Side-chain swaps in a minibinder against a phage head-tail connector

The target is a head-tail connector from an unclassified member of the Caudoviricetes, and the sequence shown may be a single domain of it.

Target: MWKPIKARQMTTAATLQIPTTQNVQGVRVKSFIDSVNVMCNWAAMGGTEYTQNGIIIVQDTAQIVTWYNPNITSGCRLKRGDGAIYEIIGEPENIEMRNMLMSFKVQRIKGGA

Starting binder, 75 residues: DEILVLQANLMNELPPALKGGKSMKVLKNVVRKYKNLMSPKGRKMAKEYMRRAKDMFEDYLSDEEWEELIDEIDQ

Modelled complex:
């Protein structure tokens, strides 16, 4: 069953990316800005397979548990140290409404800001 | 909301500092960095937050060492 998480289990470092609009040579461009480091428990959930035109597409998803931070919202991304970028799926949960820990699911995306 | 973010940032810095080998001086410097950004009300909230998180750090720090970090907020 669910066990209280320990700080030792927060082994994955990722950079929180917050959506923003930047002015590039006079043009407003939507992008993401790197914010703070997030230490989290990263539990890979396995891929979801989808076949299109004979090509198997596997989605990379994970369940995340980390320290409660109200700036982490569904519009944000997590960038891992290896450069992989994941978007947040659904609404992050404030675990037991205690403002201690939060949980959310992420899915890998291609490209970035 | 600002106090909750500062608390999260503080907690995010503790595990890496502990993995580099336990140094109370390093850990106290982390706590001091963030308490200096907090109002008196924010410091009170942060102390309570850390008290509630004690068991999450029991594998790294004794109760006495954890309380020592909490006390740093008042220094």

The target site combines a short helix (A7, R8, Q9), strand residues including N37 to M39, W67 and L101, and loop residues including K6, M10, Y68 to N71 and R98 to M100. Binder helix 1 lies along target P70, N69, W67 and M39, while helix 3 meets K6 to R8, W67 and R98 to L101.

All structures are modeled, and every statement about binding is a computed prediction rather than a measurement. Swaps are always in the binder. Each candidate is built from and compared with the reference, the most favorable design up to that point, which is initially the starting binder.

(1) The short version for A8→S + D55→E + E64→D: likely worse binding. Binder S8 touches target N69 as the alanine did, with no hydrogen bond from its hydroxyl. E55 keeps the backbone hydrogen bond to target K6, and position 64, in helix 4, is away from the interface. A few contacts appear elsewhere and none is lost, so the contacts do not explain the decline. The reference stands.

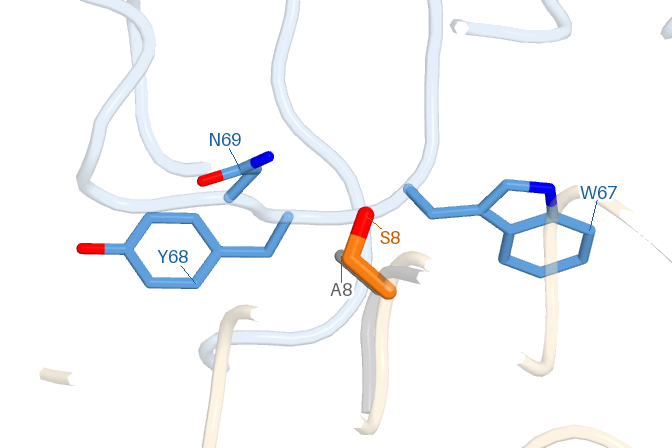
A8→S beside target W67, Y68 and N69, with the old side chain gray, the new one orange and target residues blue. These views use one predicted model apiece and draw its polar contacts as dashes; the text counts only contacts that most of the models share.

(2) Binding is evaluated for Y49→H, which is predicted to help. The helix 3 histidine still rests against target M100, although the tyrosine's hydrogen bond to that residue's backbone is gone. Binder A53 and M56 now also reach M100, suggesting that in this design the smaller ring lets the helix settle around the methionine. This candidate becomes the reference.

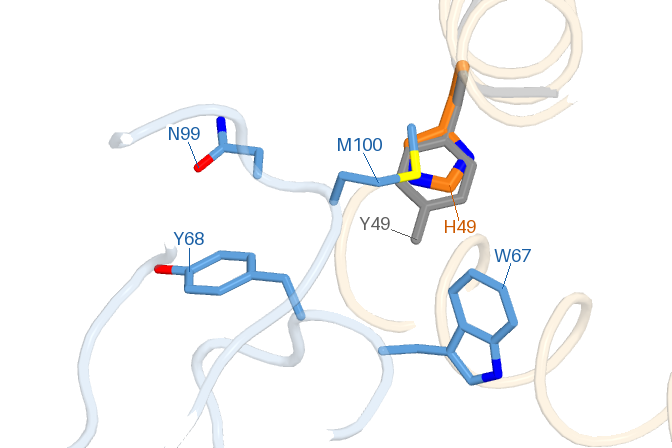
Y49→H with target W67, Y68, N99 and M100.

(3) K19→L is expected to weaken binding. Neither side chain makes a lasting contact with the target from this helix 1 position, so no lost interaction accounts for the result. The swap removes a positive charge and adds a hydrophobic group that has no target partner in this model. It is not kept.

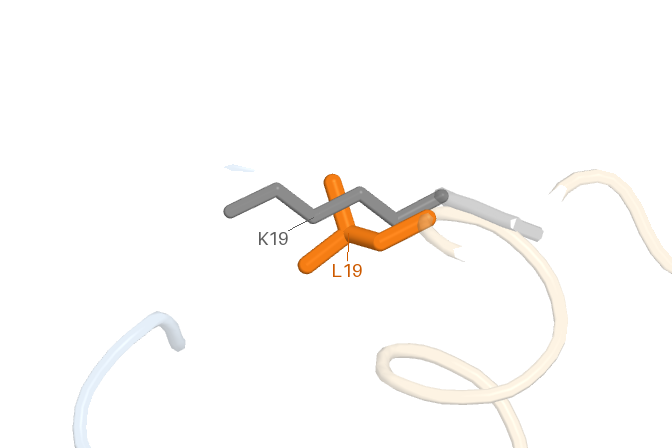
K19→L, with no target residue near enough to be drawn.

(4) With M11→F + P15→F + D59→E in place, predicted binding stays about level. Binder F15 spreads across target A7, R8, M10 and M39, where the proline only grazed A7 and M10. F11 stays against target W67 but loses a backbone hydrogen bond to it. E59 trades a backbone hydrogen bond to target R8 for a salt bridge, and binder Y60 leaves target A7. Gains and losses may cancel, and the reference is unchanged.

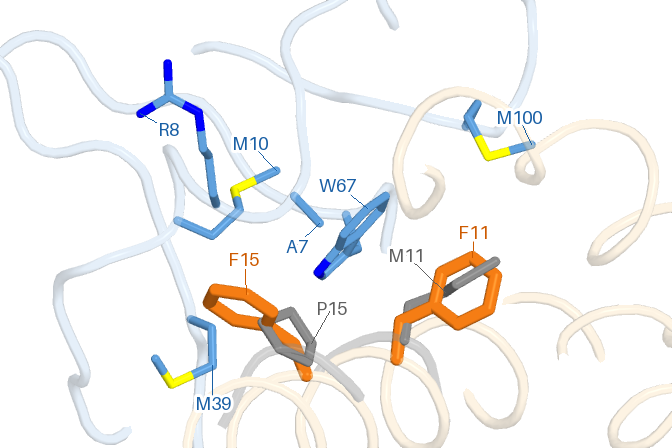
P15→F and M11→F with target A7, R8, M10, M39, W67 and M100.

(5) For P15→Y + D55→E + M56→L, the short version is likely much worse binding. Binder Y15 reaches target A7, R8 and M39, E55 keeps its backbone bond to K6, and L56 retains the methionine's contacts while adding K6. Elsewhere, binder M11 loses its backbone bond to target W67, and Y60 leaves A7. Both losses also occur in candidate 4, so they are a poor explanation for so large a drop. All three swaps are discarded.

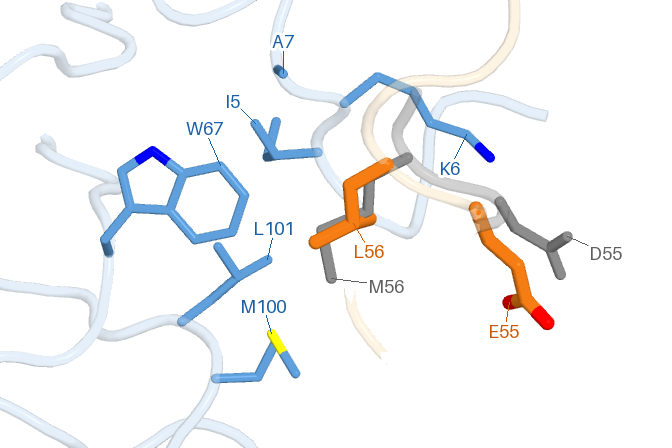
M56→L and D55→E with target K6, A7, W67, M100 and L101.

(6) Evaluation of F57→I predicts that it hurts binding. The helix 3 phenylalanine lies against target A7 and W67, whereas isoleucine hardly reaches either, and binder A53 also loses target M100. Since this is a single swap, it suggests that hydrophobicity alone is insufficient here and that the ring's reach and flat face matter. F57 stays.

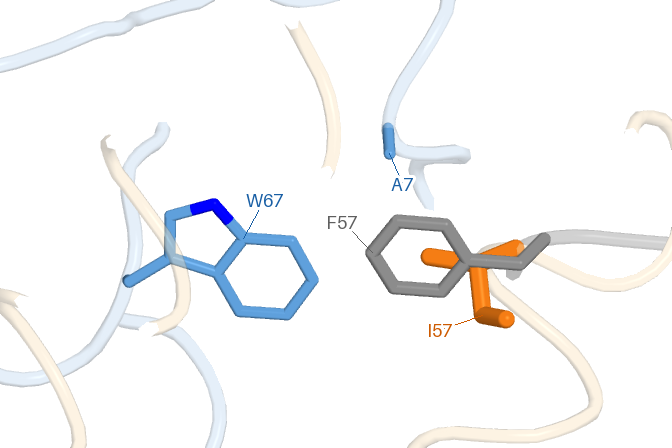
F57→I with target A7 and W67.

(7) L4→Y + V5→I + D59→M is expected to weaken binding sharply. Near the start of helix 1, Y4 adds a hydrogen bond to target N99, and I5 extends from target P70 to N71. M59 still touches target R8, but lacks both the earlier backbone bond and a charge that complements arginine. The M11 backbone bond to target W67 and the A53 contact with target M100 also go. No single swap can be blamed, and none is kept.

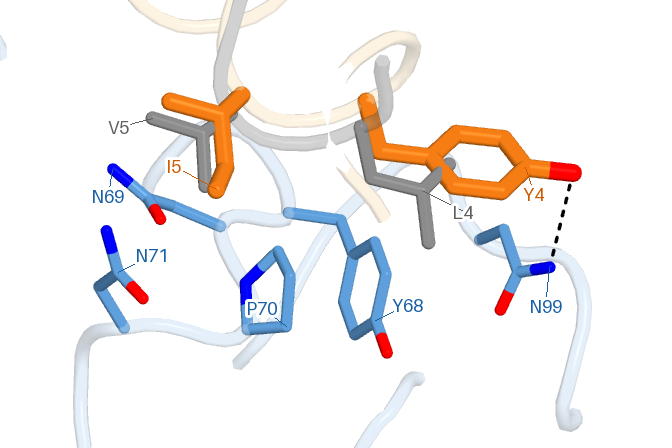
L4→Y and V5→I with target Y68, N69, P70, N71 and N99.

(8) With P15→T + D59→E + Y60→F in place, predicted binding rises. Binder T15 contacts target M10 and M39 and hydrogen-bonds to W67, a pairing that proline's side chain cannot offer. E59 replaces its backbone bond to target R8 with a salt bridge, and F60 covers A7 and R8 as the tyrosine did. Binder K19 now bonds to the backbone of target R8 and M10, and A53 reaches W67, while L4, M11 and N12 each give up an interaction. Threonine's mix of methyl and hydroxyl plausibly suits this spot, but the credit is shared. This is the new reference.

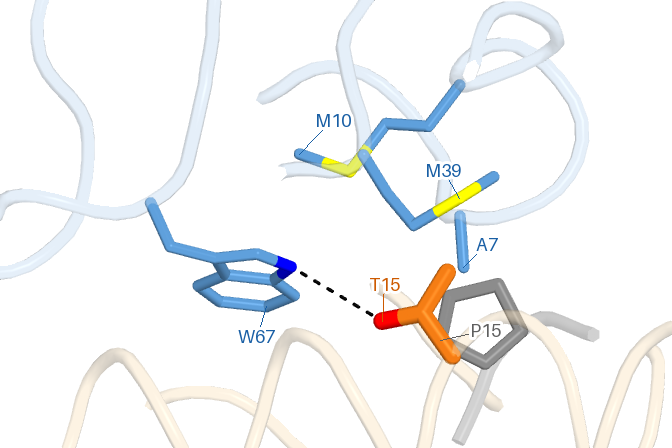
P15→T with target A7, M10, M39 and W67.

(9) The short version for A53→V: likely no change. Valine meets the same target residues as alanine, W67 and M100, and binder H49 gains a contact with W67. This part of helix 3 seems to have room for a slightly larger nonpolar group without rewarding it. The reference keeps A53.

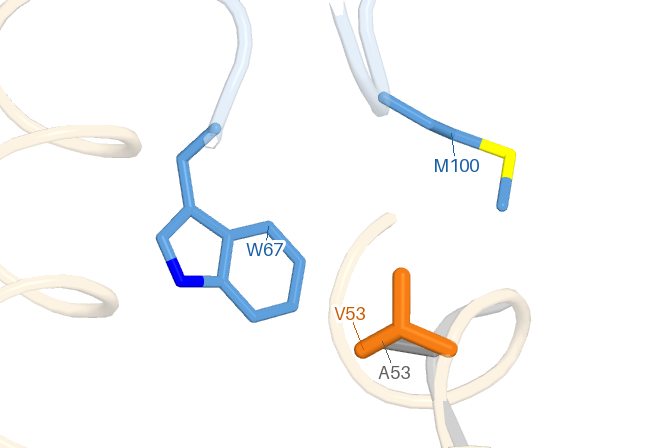
A53→V with target W67 and M100.

(10) Binding is evaluated for H49→Y, which is predicted neither to help nor to hurt. The restored tyrosine touches target M100 without recovering its original hydrogen bond. Binder M56 gains target M100, while A53 loses W67 and K19 loses its bond to M10. The advantage of histidine in candidate 2 therefore appears to depend on the surrounding sequence. H49 is retained.

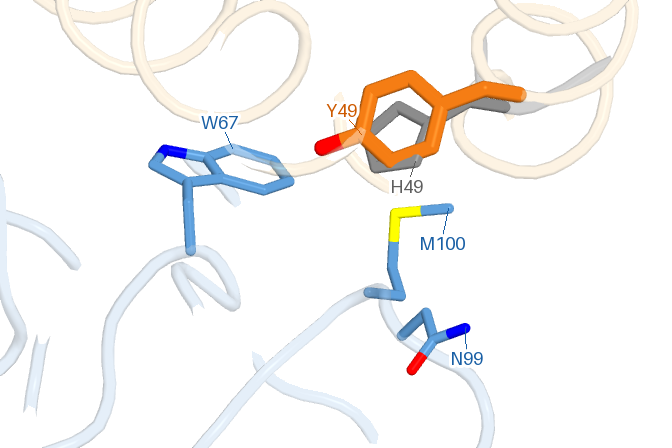
H49→Y with target W67, N99 and M100.

(11) M11→R + F57→R + E59→D is expected to weaken binding greatly. Binder R11 remains against target W67, and D59 keeps the salt bridge to R8 with less direct contact. R57, however, engages nothing consistently, abandoning target A7 and W67. Binder K19 and D55 also lose hydrogen bonds. Losing the ring probably contributes, as in candidate 6, and the added positive charge may sit badly near target K6 and R8. The reference stands.

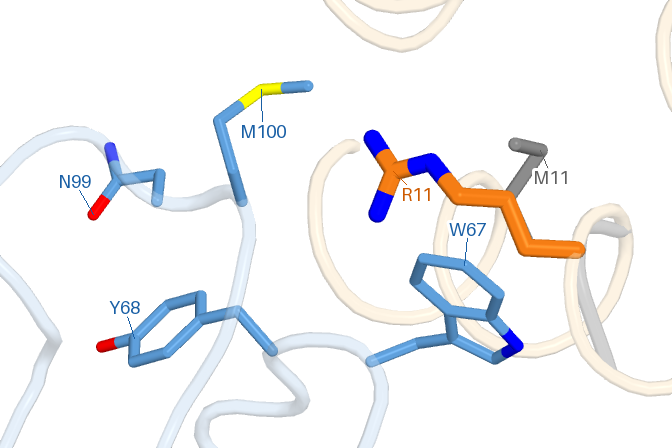
M11→R with target W67, Y68, N99 and M100.

(12) With D1→S + K19→L + M56→Y in place, predicted binding rises. Binder Y56 keeps the backbone-to-backbone bond with target A7 and the contacts with W67 and L101, and exchanges P4 and I5 for K6 and M100. A broad ring plausibly suits this largely nonpolar patch. L19 gives up the lysine's hydrogen bonds but lies against target R8 and T11, partners it lacked in candidate 3. Position 1 only brushes target P70 either way. The E59 salt bridge, the D55 backbone bond and the A53 contact with target W67 are lost. The three swaps enter the reference together, with their separate effects unresolved.

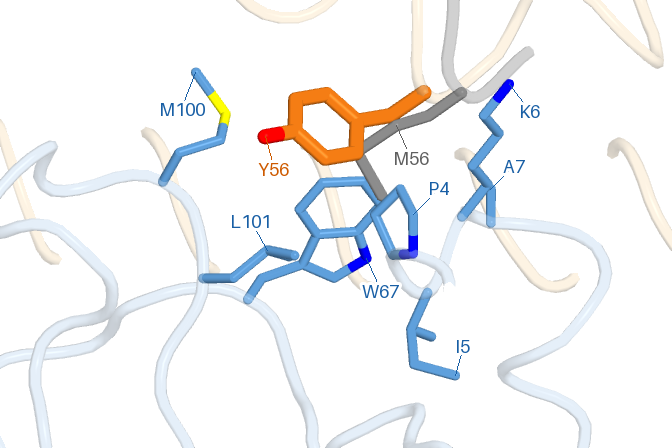
M56→Y with target P4, I5, K6, A7, W67, M100 and L101.

(13) In short, L4→I + V5→H + N12→L likely binds much worse. Binder L12 touches target V38 and W67 but no longer has the asparagine's hydrogen bond to the M39 backbone. I4 loses target N99, and Y56 loses K6. H5 gains a hydrogen bond to target N71 and E59 regains its salt bridge, without rescuing the design. A nonpolar side chain facing the strand's polar backbone is one plausible cost. The swaps are dropped.

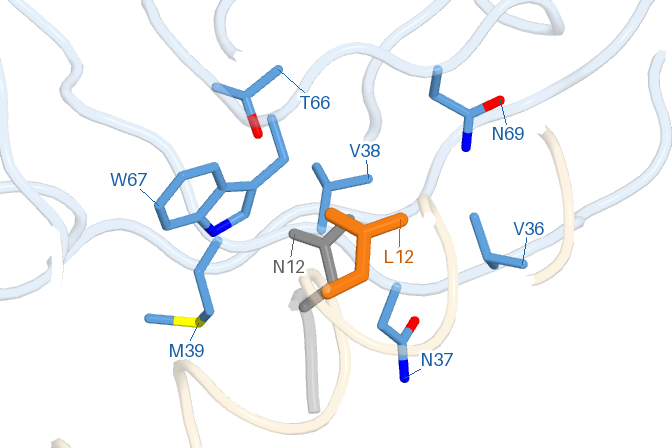
N12→L with target N37, V38, M39, T66 and W67.

(14) Evaluation of A8→V + R52→Y + Y56→I predicts that it hurts binding badly. Binder Y52 loses the arginine's hydrogen bond to the target R98 backbone and scarcely meets M100. V8 still touches target N69, but L4 loses N99. I56 keeps all of the tyrosine's partners, and a few interactions return elsewhere. Valine and isoleucine branch close to the backbone and may fit these helical positions poorly, though the contacts do not establish a cause. The reference is unchanged.

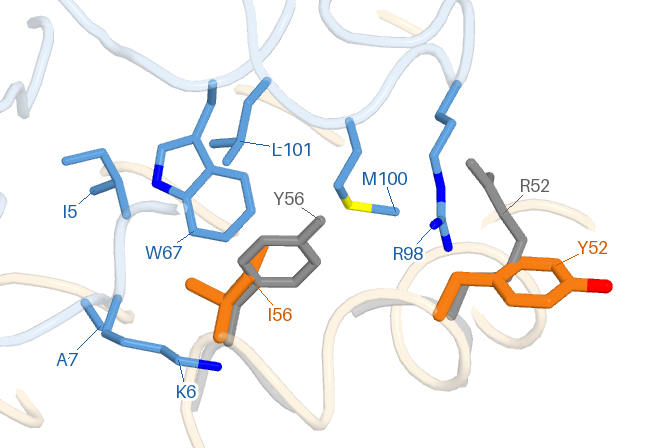
Y56→I and R52→Y with target K6, A7, W67, R98, M100 and L101.

(15) R52→H is expected to leave binding about as it is. Histidine loses the bond to the target R98 backbone and most of the contact with M100, much as tyrosine does in candidate 14. Those interactions thus seem dispensable, which points toward the other swaps in that candidate without proving the case. R52 stays.

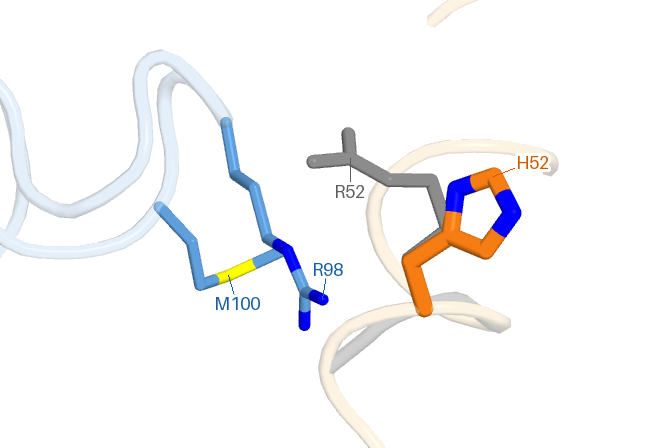
R52→H with target R98 and M100.

(16) With A8→V + L19→Y + Y56→H in place, predicted binding falls steeply. Binder Y19 keeps target T11 but loses R8. H56 leaves target K6, reaches P4 and bonds to the I5 backbone, while placing a smaller, more polar ring against W67, M100 and L101. As in candidate 14, V8 coincides with L4 losing target N99, which hints at crowding. Several polar interactions return, yet the candidate does not displace the reference.

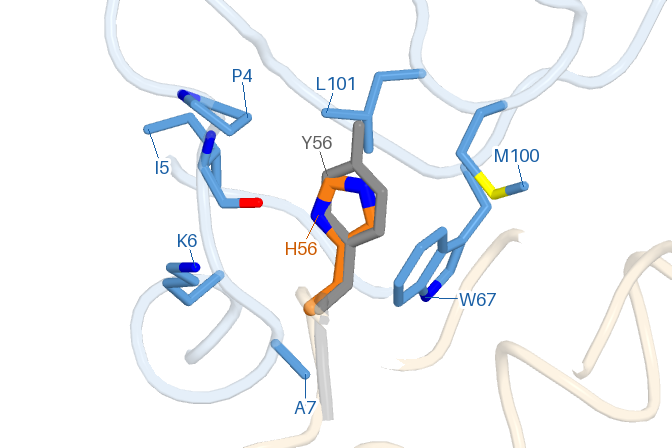
Y56→H with target P4, I5, K6, A7, W67, M100 and L101.

(17) The short version for L4→Q + N12→S + H49→Y: likely worse binding. Binder S12 appears too short to bond to the target M39 backbone and only skims that strand. Q4 keeps target P70 but loses N99, and Y49 stays on M100. Since H49→Y is about neutral in candidate 10, positions 4 and 12 are the likelier sources of the loss, echoing candidate 13. None of the swaps is kept.

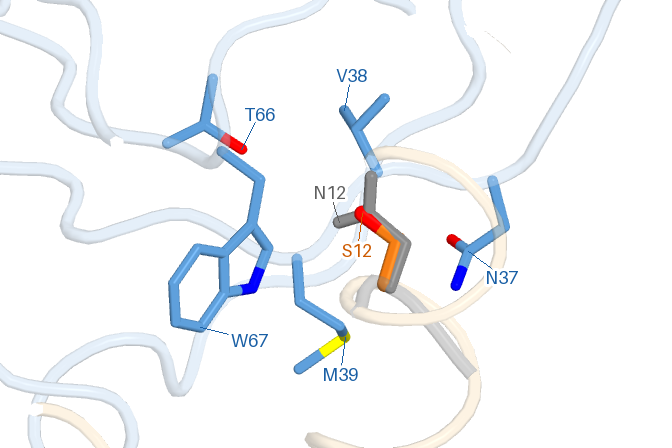
N12→S with target N37, V38, M39, T66 and W67.

(18) Binding is evaluated for A8→D + D55→E + Y56→M, which is predicted to hurt it severely. Binder D8 adds a hydrogen bond to target N69, E55 is as marginal to K6 as the aspartate was, and M56 meets the same residues as the tyrosine. The contacts leave the drop unexplained, although partly burying a charge at position 8 or giving up the ring at 56 could contribute. The reference stands.

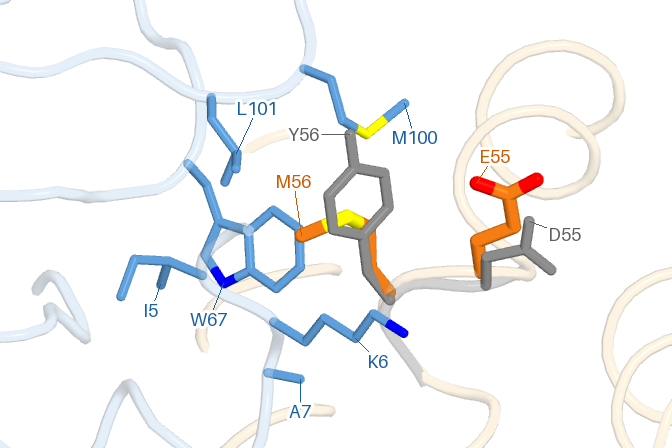
Y56→M and D55→E with target K6, A7, W67, M100 and L101.

The best design overall is candidate 12, which carries D1→S + P15→T + K19→L + Y49→H + M56→Y + D59→E + Y60→F. It is predicted to bind far better than the starting binder, and its interface is modeled with confidence.

Final binder: SEILVLQANLMNELTPALLGGKSMKVLKNVVRKYKNLMSPKGRKMAKEHMRRAKDYFEEFLSDEEWEELIDEIDQ

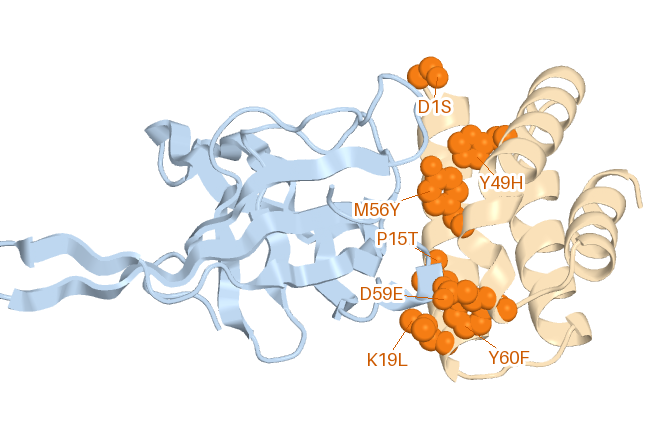
The final complex, with the target pale blue, the binder pale orange and the side chains that differ from the start as orange spheres.

The predictions favor a binder that covers target A7, W67, M100 and L101 with nonpolar and aromatic side chains. The clearest single case is binder F57, whose ring isoleucine does not replace. Y56 is favored beside it, though only ever tested alongside other swaps, and the backbone bond from position 56 to target A7 persists with every side chain tried. F60 and L19 contact target R8, and acidic E58 and E59 complement target K6 and R8, although the E59 salt bridge is not essential.

On helix 1, the models favor compact polar residues that reach a hydrogen-bond partner: N12 for the target M39 backbone and T15 for W67. They also favor M11 against target W67, L4 and V5 by P70, and a small A8 against N69, with the caveat that this evidence comes from combined swaps. Binder positions 49, 52 and 53, around target M100, tolerate some variation, and histidine at 49 is predicted to match or exceed tyrosine.

The predictions argue against removing the ring at 57 or placing a hydrophobic residue at 19 when it has no target surface to meet. Less certainly, they disfavor enlarging A8, replacing N12 or L4, and lengthening D55 to glutamate. An extra hydrogen bond or a wider contact patch is not in itself a sign of better predicted binding.